# Designing a nanobody against HypA

The target is the bacterial hydrogenase maturation factor HypA: MHELSLAQEIAHLVLNVAAQKGAKSVLRIELEIGELSFLSLEQVKFWLKACLEGTIASKAEVILLTVKPVVRCDSCGYEGDIQVEETEVLHFILPVLLCPGCGSDRVEVVQGRDCILRRIEVEV

The starting nanobody, numbered sequentially rather than by an antibody scheme: QVQLQESGGGLVQAGGSLRLSCAASGSIFSIGMLTWYRQAPGKQREWVATMTRGGKLYYASSVEGRFTLSRDNAKNTVYLQMNSLKPEDTAVYYCNLGLDIDNYWGQGTQVTVSS

Computed backbone of the complex, before any changes:
């Protein structure tokens, strides 16, 4: 499960950063979740809380922010938003990214593919 | 340093049972979150089951009702009882122990279910 594996990585990072800061507790955890990651926000939050159970971050407020994809077109130089819709065919997602300016498939995802730990708030 | 050792894998006919063990060196096992994963050849690693620090049990839908987690804190061991095995359960099974800032993996144990 992608969400559990990700939650374990995030929990490790949160606790490592908190320990480096000498924190007594973690008060808030903010994540940015790219739409192109196709992660379930509810499952990420659920597993992150489960991973943090019994730690100094067990009572932290978990905030999830969705990040829209941004692409750069190698053909026409477009850089900007793109609309992405999931397909439900055969229980998998195969997004095709086309430049909204010229229709080229030579686009690079600049933003909106990853899950990123944005910040934590701690009590020292 | 914590080391994990899986055991109990092997060859079994469909419908059969196996019990996997994940044994940890040291006494910090009981304060961790233990997860079983499996990986079939050419496929991504798949979540199987999790025991949280609080002792709550979670199972993937593909194994729920057939697989059961338990633990023996005196032996620093978590068990995965696998019943009604199917050929689709064929994989290398790994245990993972998550502690505060540490994350430990075993080497894996092969489970092969023949039809």
């Amino acid at each position: 499960m992608h969400e559990l594996s990700l939650a374990q990585e995030i929990a490790h990072l949160v606790l490592n950063v908190a320990a480096q800061k000498g924190a007594k507790s973690v008060l808030r955890i903010e994540l940015e979740i790219g739409e192109l990651s196709f992660l379930s926000l509810e499952q990420v939050k659920f597993w992150l809380k489960a991973c943090l159970e019994g730690t100094i971050a067990s009572k932290a407020e978990v905030i999830l922010l969705t990040v829209k994809p941004v692409v750069r077109c190698d053909s026409c130089g477009y850089e900007g938003d793109i609309q992405v819709e999931e397909t439900e065919v055969l229980h998998f997602i195969l997004p095709v990214l086309l430049c909204p300016g010229c229709g080229s498939d030579r686009v690079e995802v600049v933003q909106g593919r990853d899950c990123i730990l944005r910040r934590i708030e701690v009590e020292v | 340093q914590v080391q994990l050792q899986e055991s109990g894998g092997g060859l079994v006919q469909a419908g059969g049972s196996l019990r996997l063990s994940c044994a940890a060196s040291g006494s910090i096992f009981s304060i961790g979150m233990l997860t079983w994963y499996r990986q079939a050849p050419g496929k991504q690693r798949e979540w199987v089951a999790t025991m949280t620090r609080g002792g709550k049990l979670y199972y993937a839908s593909s194994v729920e009702g057939r697989f059961t987690l338990s633990r023996d804190n005196a032996k620093n061991t978590v068990y995965l009882q696998m019943n009604s095995l199917k050929p689709e359960d064929t994989a290398v099974y790994y245990c993972n122990l998550g502690l505060d800032i540490d994350n430990y993996w075993g080497q894996g144990t092969q489970v092969t279910v023949s039809s």

Every structure and binding outcome here is a computed prediction, with no experimental measurement behind it.

## Round 1: G54N

The binder's Gly54, in CDR2, only grazes the target's Glu53. In what direction, if any, would G54N move predicted binding?

Downward. The variant has no reliable binding pose, so there are no new contacts to read. This spot may lack room for a side chain, or the loop may need glycine's backbone freedom. The starting design remains the running best.

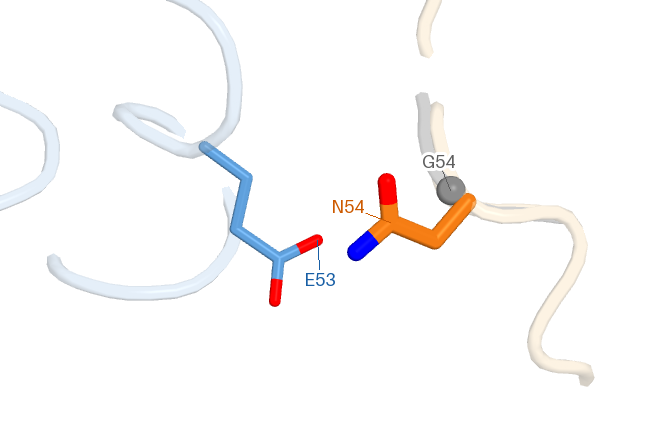
G54N beside the target's Glu53, with the old side chain gray, the new one orange and target residues blue, as in all the close-ups. Only one of the repeated predictions is pictured each time, with dashes for its possible hydrogen bonds; the text follows the consensus of the predictions, so the two can differ.

## Round 2: D100G

In CDR3, Asp100 brushes the target's His12, Leu15 and Thr55. Is D100G a predicted gain, a loss or a wash?

A loss, and it is not kept. The complex cannot be placed with confidence. Such light contacts do not explain the result, though glycine may loosen a loop that has little else holding it in this design.

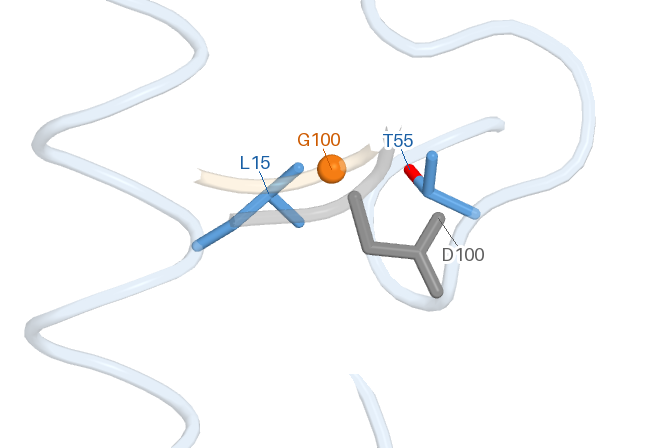
D100G with the target's Leu15 and Thr55.

## Round 3: T35G

The binder's Thr35, in CDR1, makes faint contact with the target's Leu4 and Gln8. How does T35G look for binding?

Poor: predicted binding deteriorates, and no convincing pose emerges. Removing the side chain probably leaves a gap opposite Leu4, and glycine also gives a beta strand less support. Threonine stays.

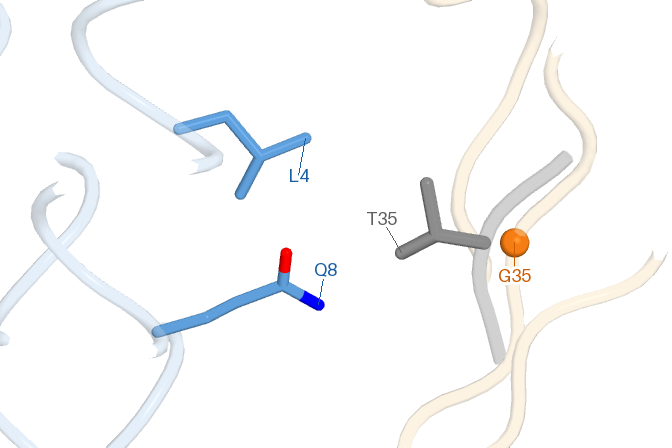
T35G with the target's Leu4 and Gln8.

## Round 4: T35V

The same Thr35, just within reach of the target's Leu4 and Gln8, now becomes valine. Does T35V help or harm?

It helps, by prediction. Val35 packs against Leu4. Valine has nearly the shape of threonine, with a methyl in place of the hydroxyl, so it likely fills the same space with a surface better suited to leucine. T35V joins the running best.

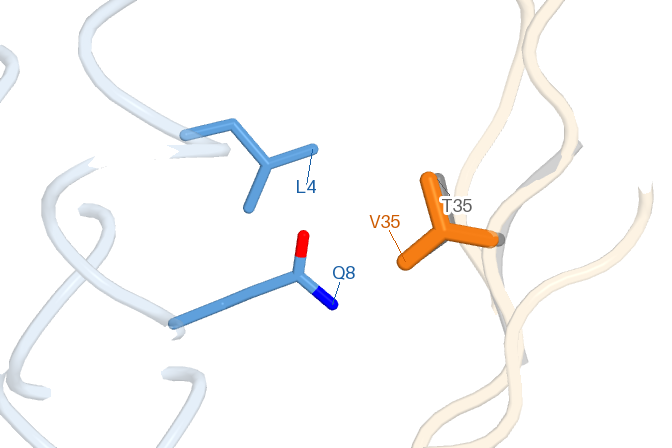
T35V with the target's Leu4 and Gln8.

## Round 5: G54Y

The binder's Gly54, at the fringe of the target's Glu53, is exchanged for an aromatic residue. What does G54Y do to predicted affinity?

It lowers it sharply, leaving no dependable pose. Tyrosine costs more than asparagine did, which fits a cramped position in the loop. Glycine stays.

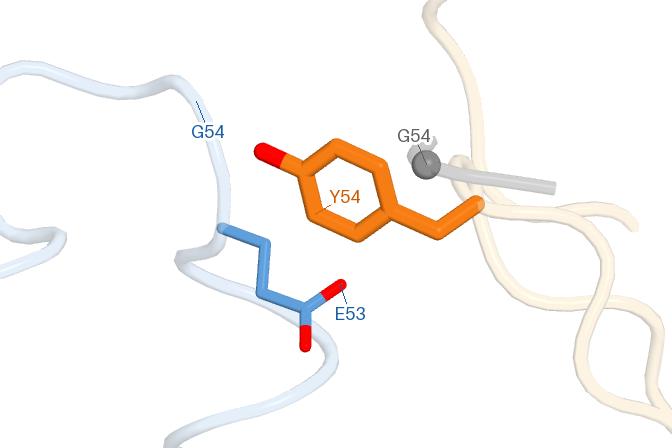
G54Y with the target's Glu53 and Gly54.

## Round 6: R53L

Arg53 in CDR2 hydrogen-bonds to the target's backbone at Cys51 and Glu53. Is the R53L variant expected to bind more tightly or more loosely than the running best?

More loosely, and its placement is uncertain. Arginine can donate hydrogen bonds to the carbonyls exposed where a helix ends, as the target's does here. A leucine side chain cannot, which probably explains the loss. Arginine is retained.

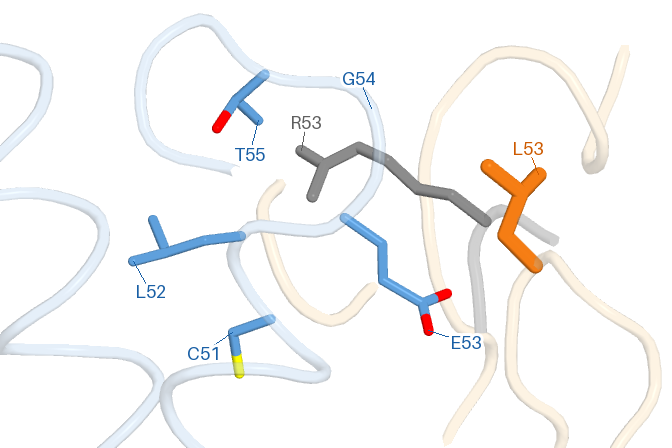
R53L with the target's Cys51, Leu52, Glu53, Gly54 and Thr55.

## Round 7: M33L

In CDR1, Met33 rests against the target's Trp47 and Cys51. Which way, if at all, does M33L move predicted binding?

It stays about where it was. Leu33 keeps the packing on Cys51 but not on Trp47, and the binder's Tyr37 loses a hydrogen bond to the target's Ser5. Leucine seems an adequate hydrophobic substitute in this setting, but without a gain the running best keeps methionine.

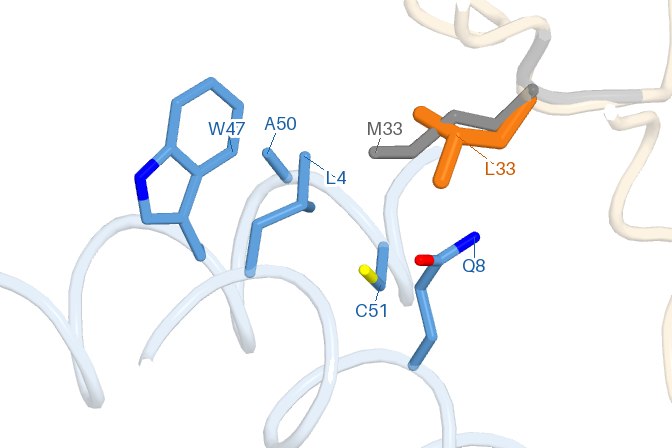
M33L with the target's Leu4, Gln8, Trp47, Ala50 and Cys51.

## Round 8: R53P

Return to the binder's Arg53 and its hydrogen bonds to the target's backbone at Cys51 and Glu53. Is R53P a gain, a loss or a wash?

A large predicted loss, with no trustworthy pose. Like leucine, proline cannot supply arginine's hydrogen bonds. It also restricts the backbone and may distort CDR2, which would explain the heavier penalty. Arginine stays.

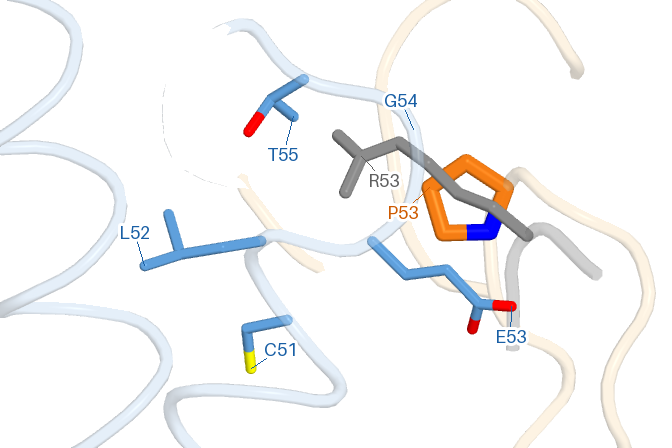
R53P with the target's stretch from Cys51 to Thr55.

## Round 9: T52E

In the running best, Thr52 of CDR2 lightly touches the target's Ala50 and Glu53. How does T52E look?

Very poor: predicted binding falls steeply, and the binder finds no settled position. Glutamate is longer than threonine and would bring negative charge near Glu53, so crowding and repulsion are both plausible. The mutation is dropped.

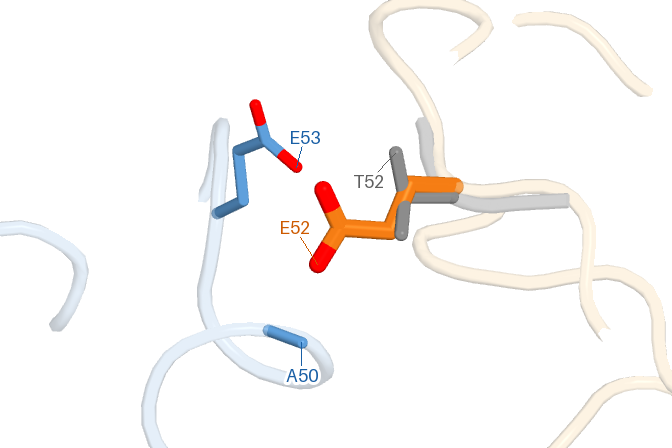
T52E, laid onto the earlier design's pose, with the target's Ala50 and Glu53.

## Round 10: T52F

Suppose the binder's Thr52, with its slight contact to the target's Ala50 and Glu53, becomes an uncharged ring. Does T52F help or harm?

It does great harm in the prediction, again without a reliable pose. Charge cannot be the cause this time, so size is the likelier common problem. Threonine stays.

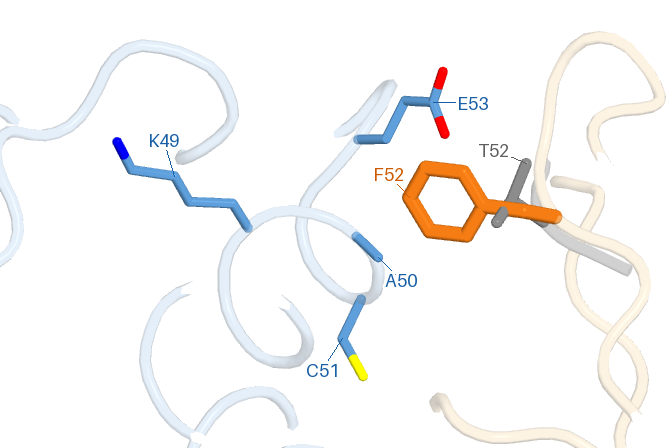
T52F, laid onto the earlier design's pose, with the target's Lys49, Ala50, Cys51 and Glu53.

## Round 11: T52H

Histidine offers a smaller, polar ring where the binder's Thr52 skims the target's Ala50 and Glu53. What does T52H do to predicted affinity?

It lowers it greatly, and the pose is unresolved. Acidic, hydrophobic and polar replacements all fare badly, and all are larger than threonine, which is retained. A lightly touching residue may still have no room to grow.

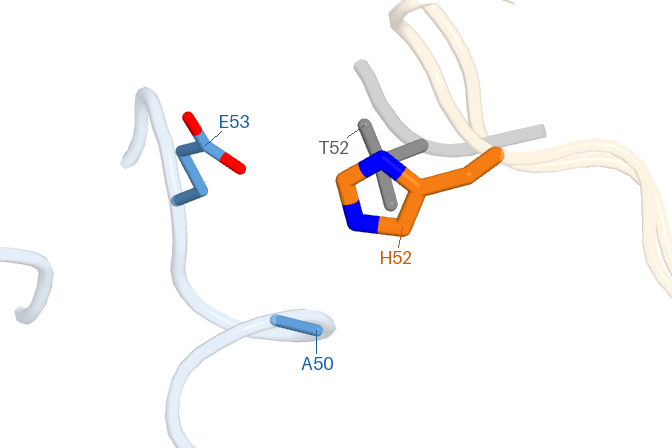
T52H with the target's Ala50 and Glu53.

## Round 12: G98F

Gly98 in CDR3 has no steady contact with the target. Should the G98F variant bind more tightly or more loosely than the running best?

More tightly, the prediction says. Phe98 packs against the target's Gln8, Ala11, His12 and Cys51, and the binder's Arg53 gains packing on the target's Glu53. The ring appears to fill vacant space between two target helices, touching both. G98F is carried forward with T35V.

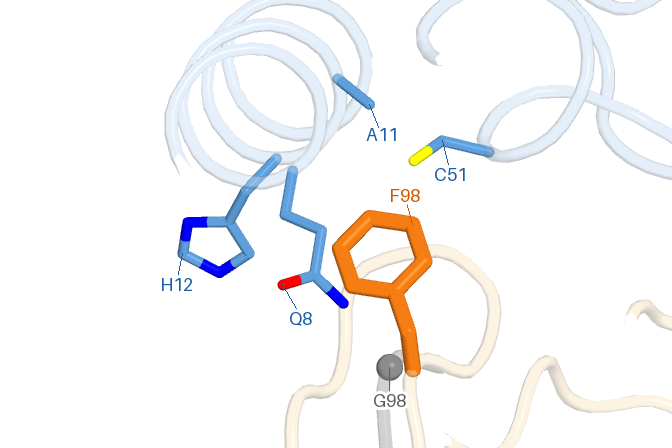
G98F with the target's Gln8, Ala11, His12 and Cys51.

## Round 13: F98V

The binder's Phe98 now lies against the target's Gln8, Ala11, His12 and Cys51. In what direction would F98V move predicted binding?

Far downward, with no credible pose. Valine is hydrophobic but probably too short to span the helices, and its branch next to the backbone may suit the loop badly. Phenylalanine stays.

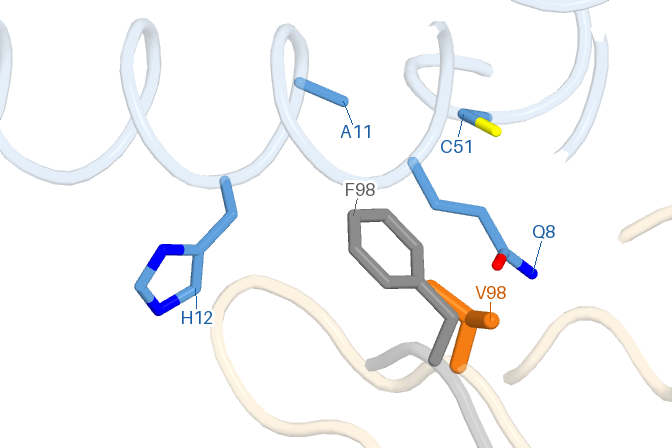
F98V with the target's Gln8, Ala11, His12 and Cys51.

## Round 14: F98S

Next, a small polar residue replaces the Phe98 ring that meets the target's Gln8, Ala11, His12 and Cys51. Is F98S a gain, a loss or a wash?

A predicted loss. Ser98 only brushes Gln8. The binder's Thr52 gains a hydrogen bond to the target's Glu53, but Met33 loses its packing on the target's Ala50, and Arg53 its packing on Glu53. Serine presumably leaves the space unfilled, and it is not kept.

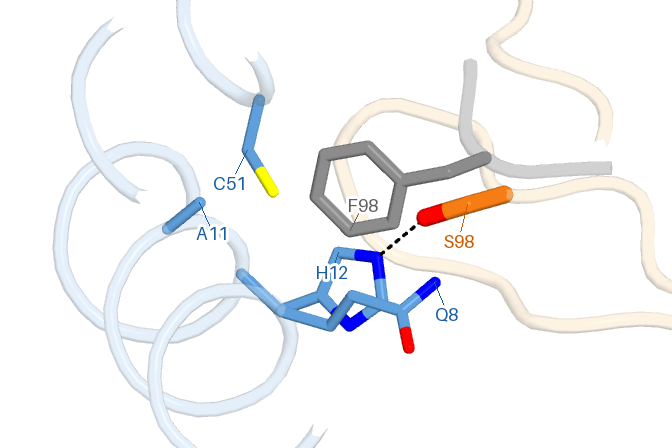
F98S with the target's Gln8, Ala11, His12 and Cys51.

## Round 15: F98L

Leucine is closer in bulk to the Phe98 that packs on the target's Gln8, Ala11, His12 and Cys51. How does F98L look?

Poor, as predicted binding weakens. Leu98 holds on to Cys51 alone. The binder's Arg53 and Ile101 also lose their packing on the target's Glu53 and Asn16, respectively. Leucine seems able to reach one helix without bridging to the other, so the ring stays.

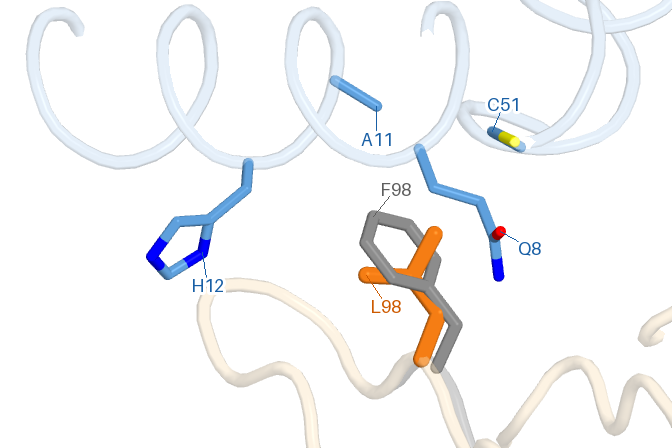
F98L with the target's Gln8, Ala11, His12 and Cys51.

## Round 16: N96L

At the base of CDR3, Asn96 hydrogen-bonds to the target's Gln8. Does N96L help or harm?

It badly harms predicted binding, and no firm pose remains. Leucine is similar in size but has no amide, so it probably leaves Gln8 short of a polar partner inside the interface. Asparagine is retained.

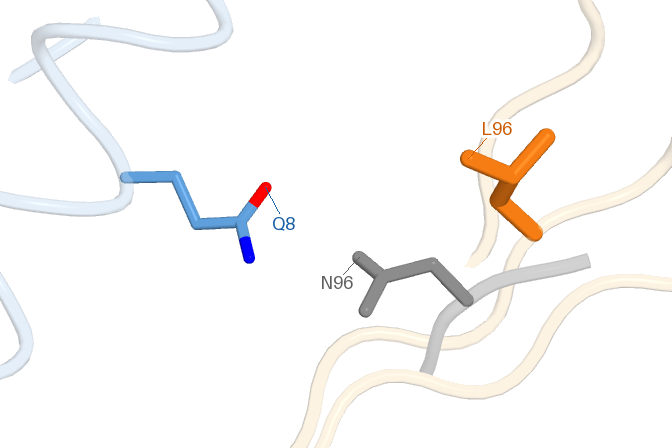
N96L with the target's Gln8.

## Round 17: M33L

With Phe98 in place, the binder's Met33 packs against the target's Ala50 and Cys51. What does M33L do to predicted affinity now?

It lowers it. Leu33 merely grazes the target's Leu4, Gln8, Ala50 and Cys51, and the binder's Arg53 loses both its packing on the target's Glu53 and its hydrogen bond to that residue's backbone. The swap was neutral in round 7. Phe98 also touches Cys51, so perhaps flexible methionine fits beside it better than branched leucine does. Methionine stays.

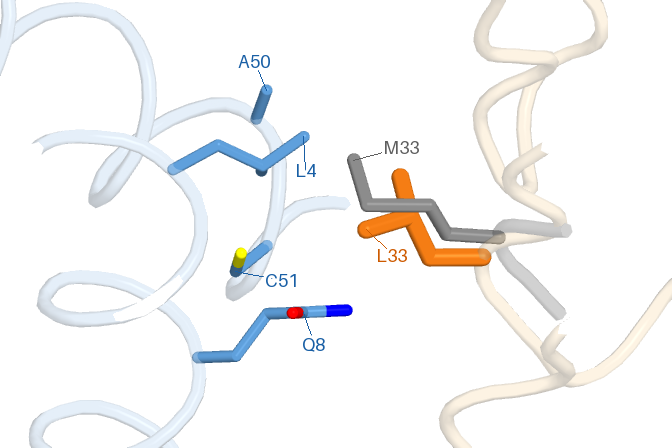
M33L with the target's Leu4, Gln8, Ala50 and Cys51.

## Round 18: D100G

The binder's Asp100 now makes glancing contact with the target's Leu15, Gly54 and Thr55. Should D100G bind more tightly or more loosely than this running best?

Much more tightly, by prediction, and it is carried forward. The Gly100 backbone hydrogen-bonds to the target's His12, although Phe98 gives up its packing on that histidine. Glycine may let the loop turn its backbone toward His12.

The same mutation lost in round 2, before Val35 and Phe98 were present. Flexibility may pay only once the binder is better anchored, though these rounds do not separate which earlier change allows it.

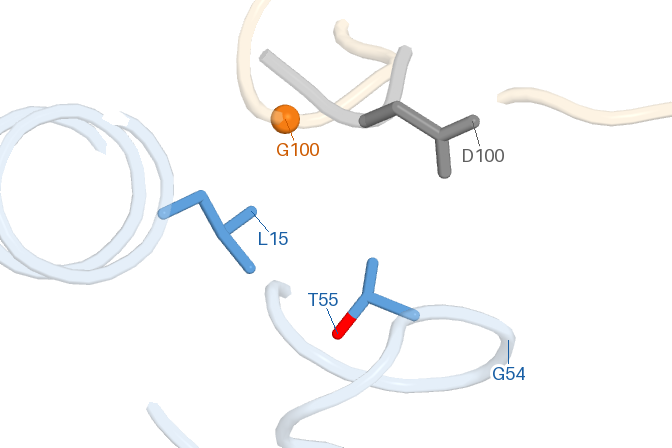
D100G with the target's Leu15, Gly54 and Thr55.

## Round 19: F98I

In the running best, Phe98 packs against the target's Gln8, Ala11 and Cys51. Which way, if at all, would F98I move predicted binding?

Steeply downward, so it is dropped. Ile98 packs only on Gln8. The backbone of the binder's Gly54 gains a hydrogen bond to the target's Glu53, but Gly100 loses its bond to the target's His12. Met33 and Ile101 also lose their packing on the target's Trp47 and Asn16, respectively. Isoleucine and valine both branch beside the backbone, and both bring large losses, suggesting that this shape disturbs CDR3.

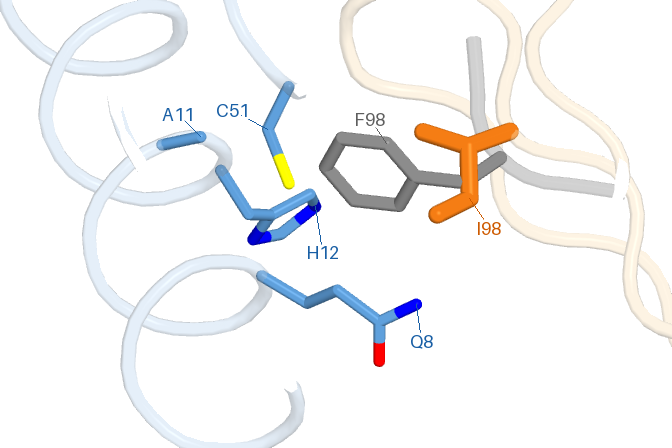
F98I with the target's Gln8, Ala11, His12 and Cys51.

## The best design

The best design overall carries T35V, G98F and D100G. It is predicted to bind far better than the start, with a confidently modelled interface.

Its sequence: QVQLQESGGGLVQAGGSLRLSCAASGSIFSIGMLVWYRQAPGKQREWVATMTRGGKLYYASSVEGRFTLSRDNAKNTVYLQMNSLKPEDTAVYYCNLFLGIDNYWGQGTQVTVSS

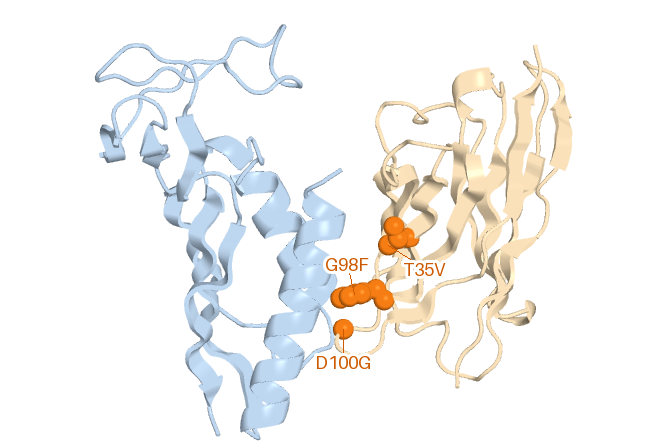
The whole final complex, with the target pale blue, the binder pale orange and the side chains that differ from the start shown as orange spheres.

## What does HypA want from a binder?

The predictions favor hydrophobic side chains fitted closely to its helices. Val35 meets the target's Leu4, and flexible Met33 covers the target's Trp47, Ala50 and Cys51. An aromatic ring at binder position 98 bridges Gln8, Ala11 and Cys51. The binder's Trp47, Thr50 and Tyr58 also pack around the target's Trp47, though no round tests them.

The modelled interface needs polar partners too. The binder's Asn96 and the untested Tyr37 hydrogen-bond to the target's Gln8, while Arg53 bonds to the target's backbone at Glu53. The backbones of Gly100 and Ile101 engage the target's His12, and the Ile101 side chain lies against Leu15 and Asn16. Glycine at 100 is favored only in the design that already has Val35 and Phe98.

On the binder, the predictions argue against enlarging Thr52 or Gly54, stripping the side chain from position 35, trading Arg53 or Asn96 for nonpolar residues, and replacing Phe98 with anything smaller, especially valine or isoleucine.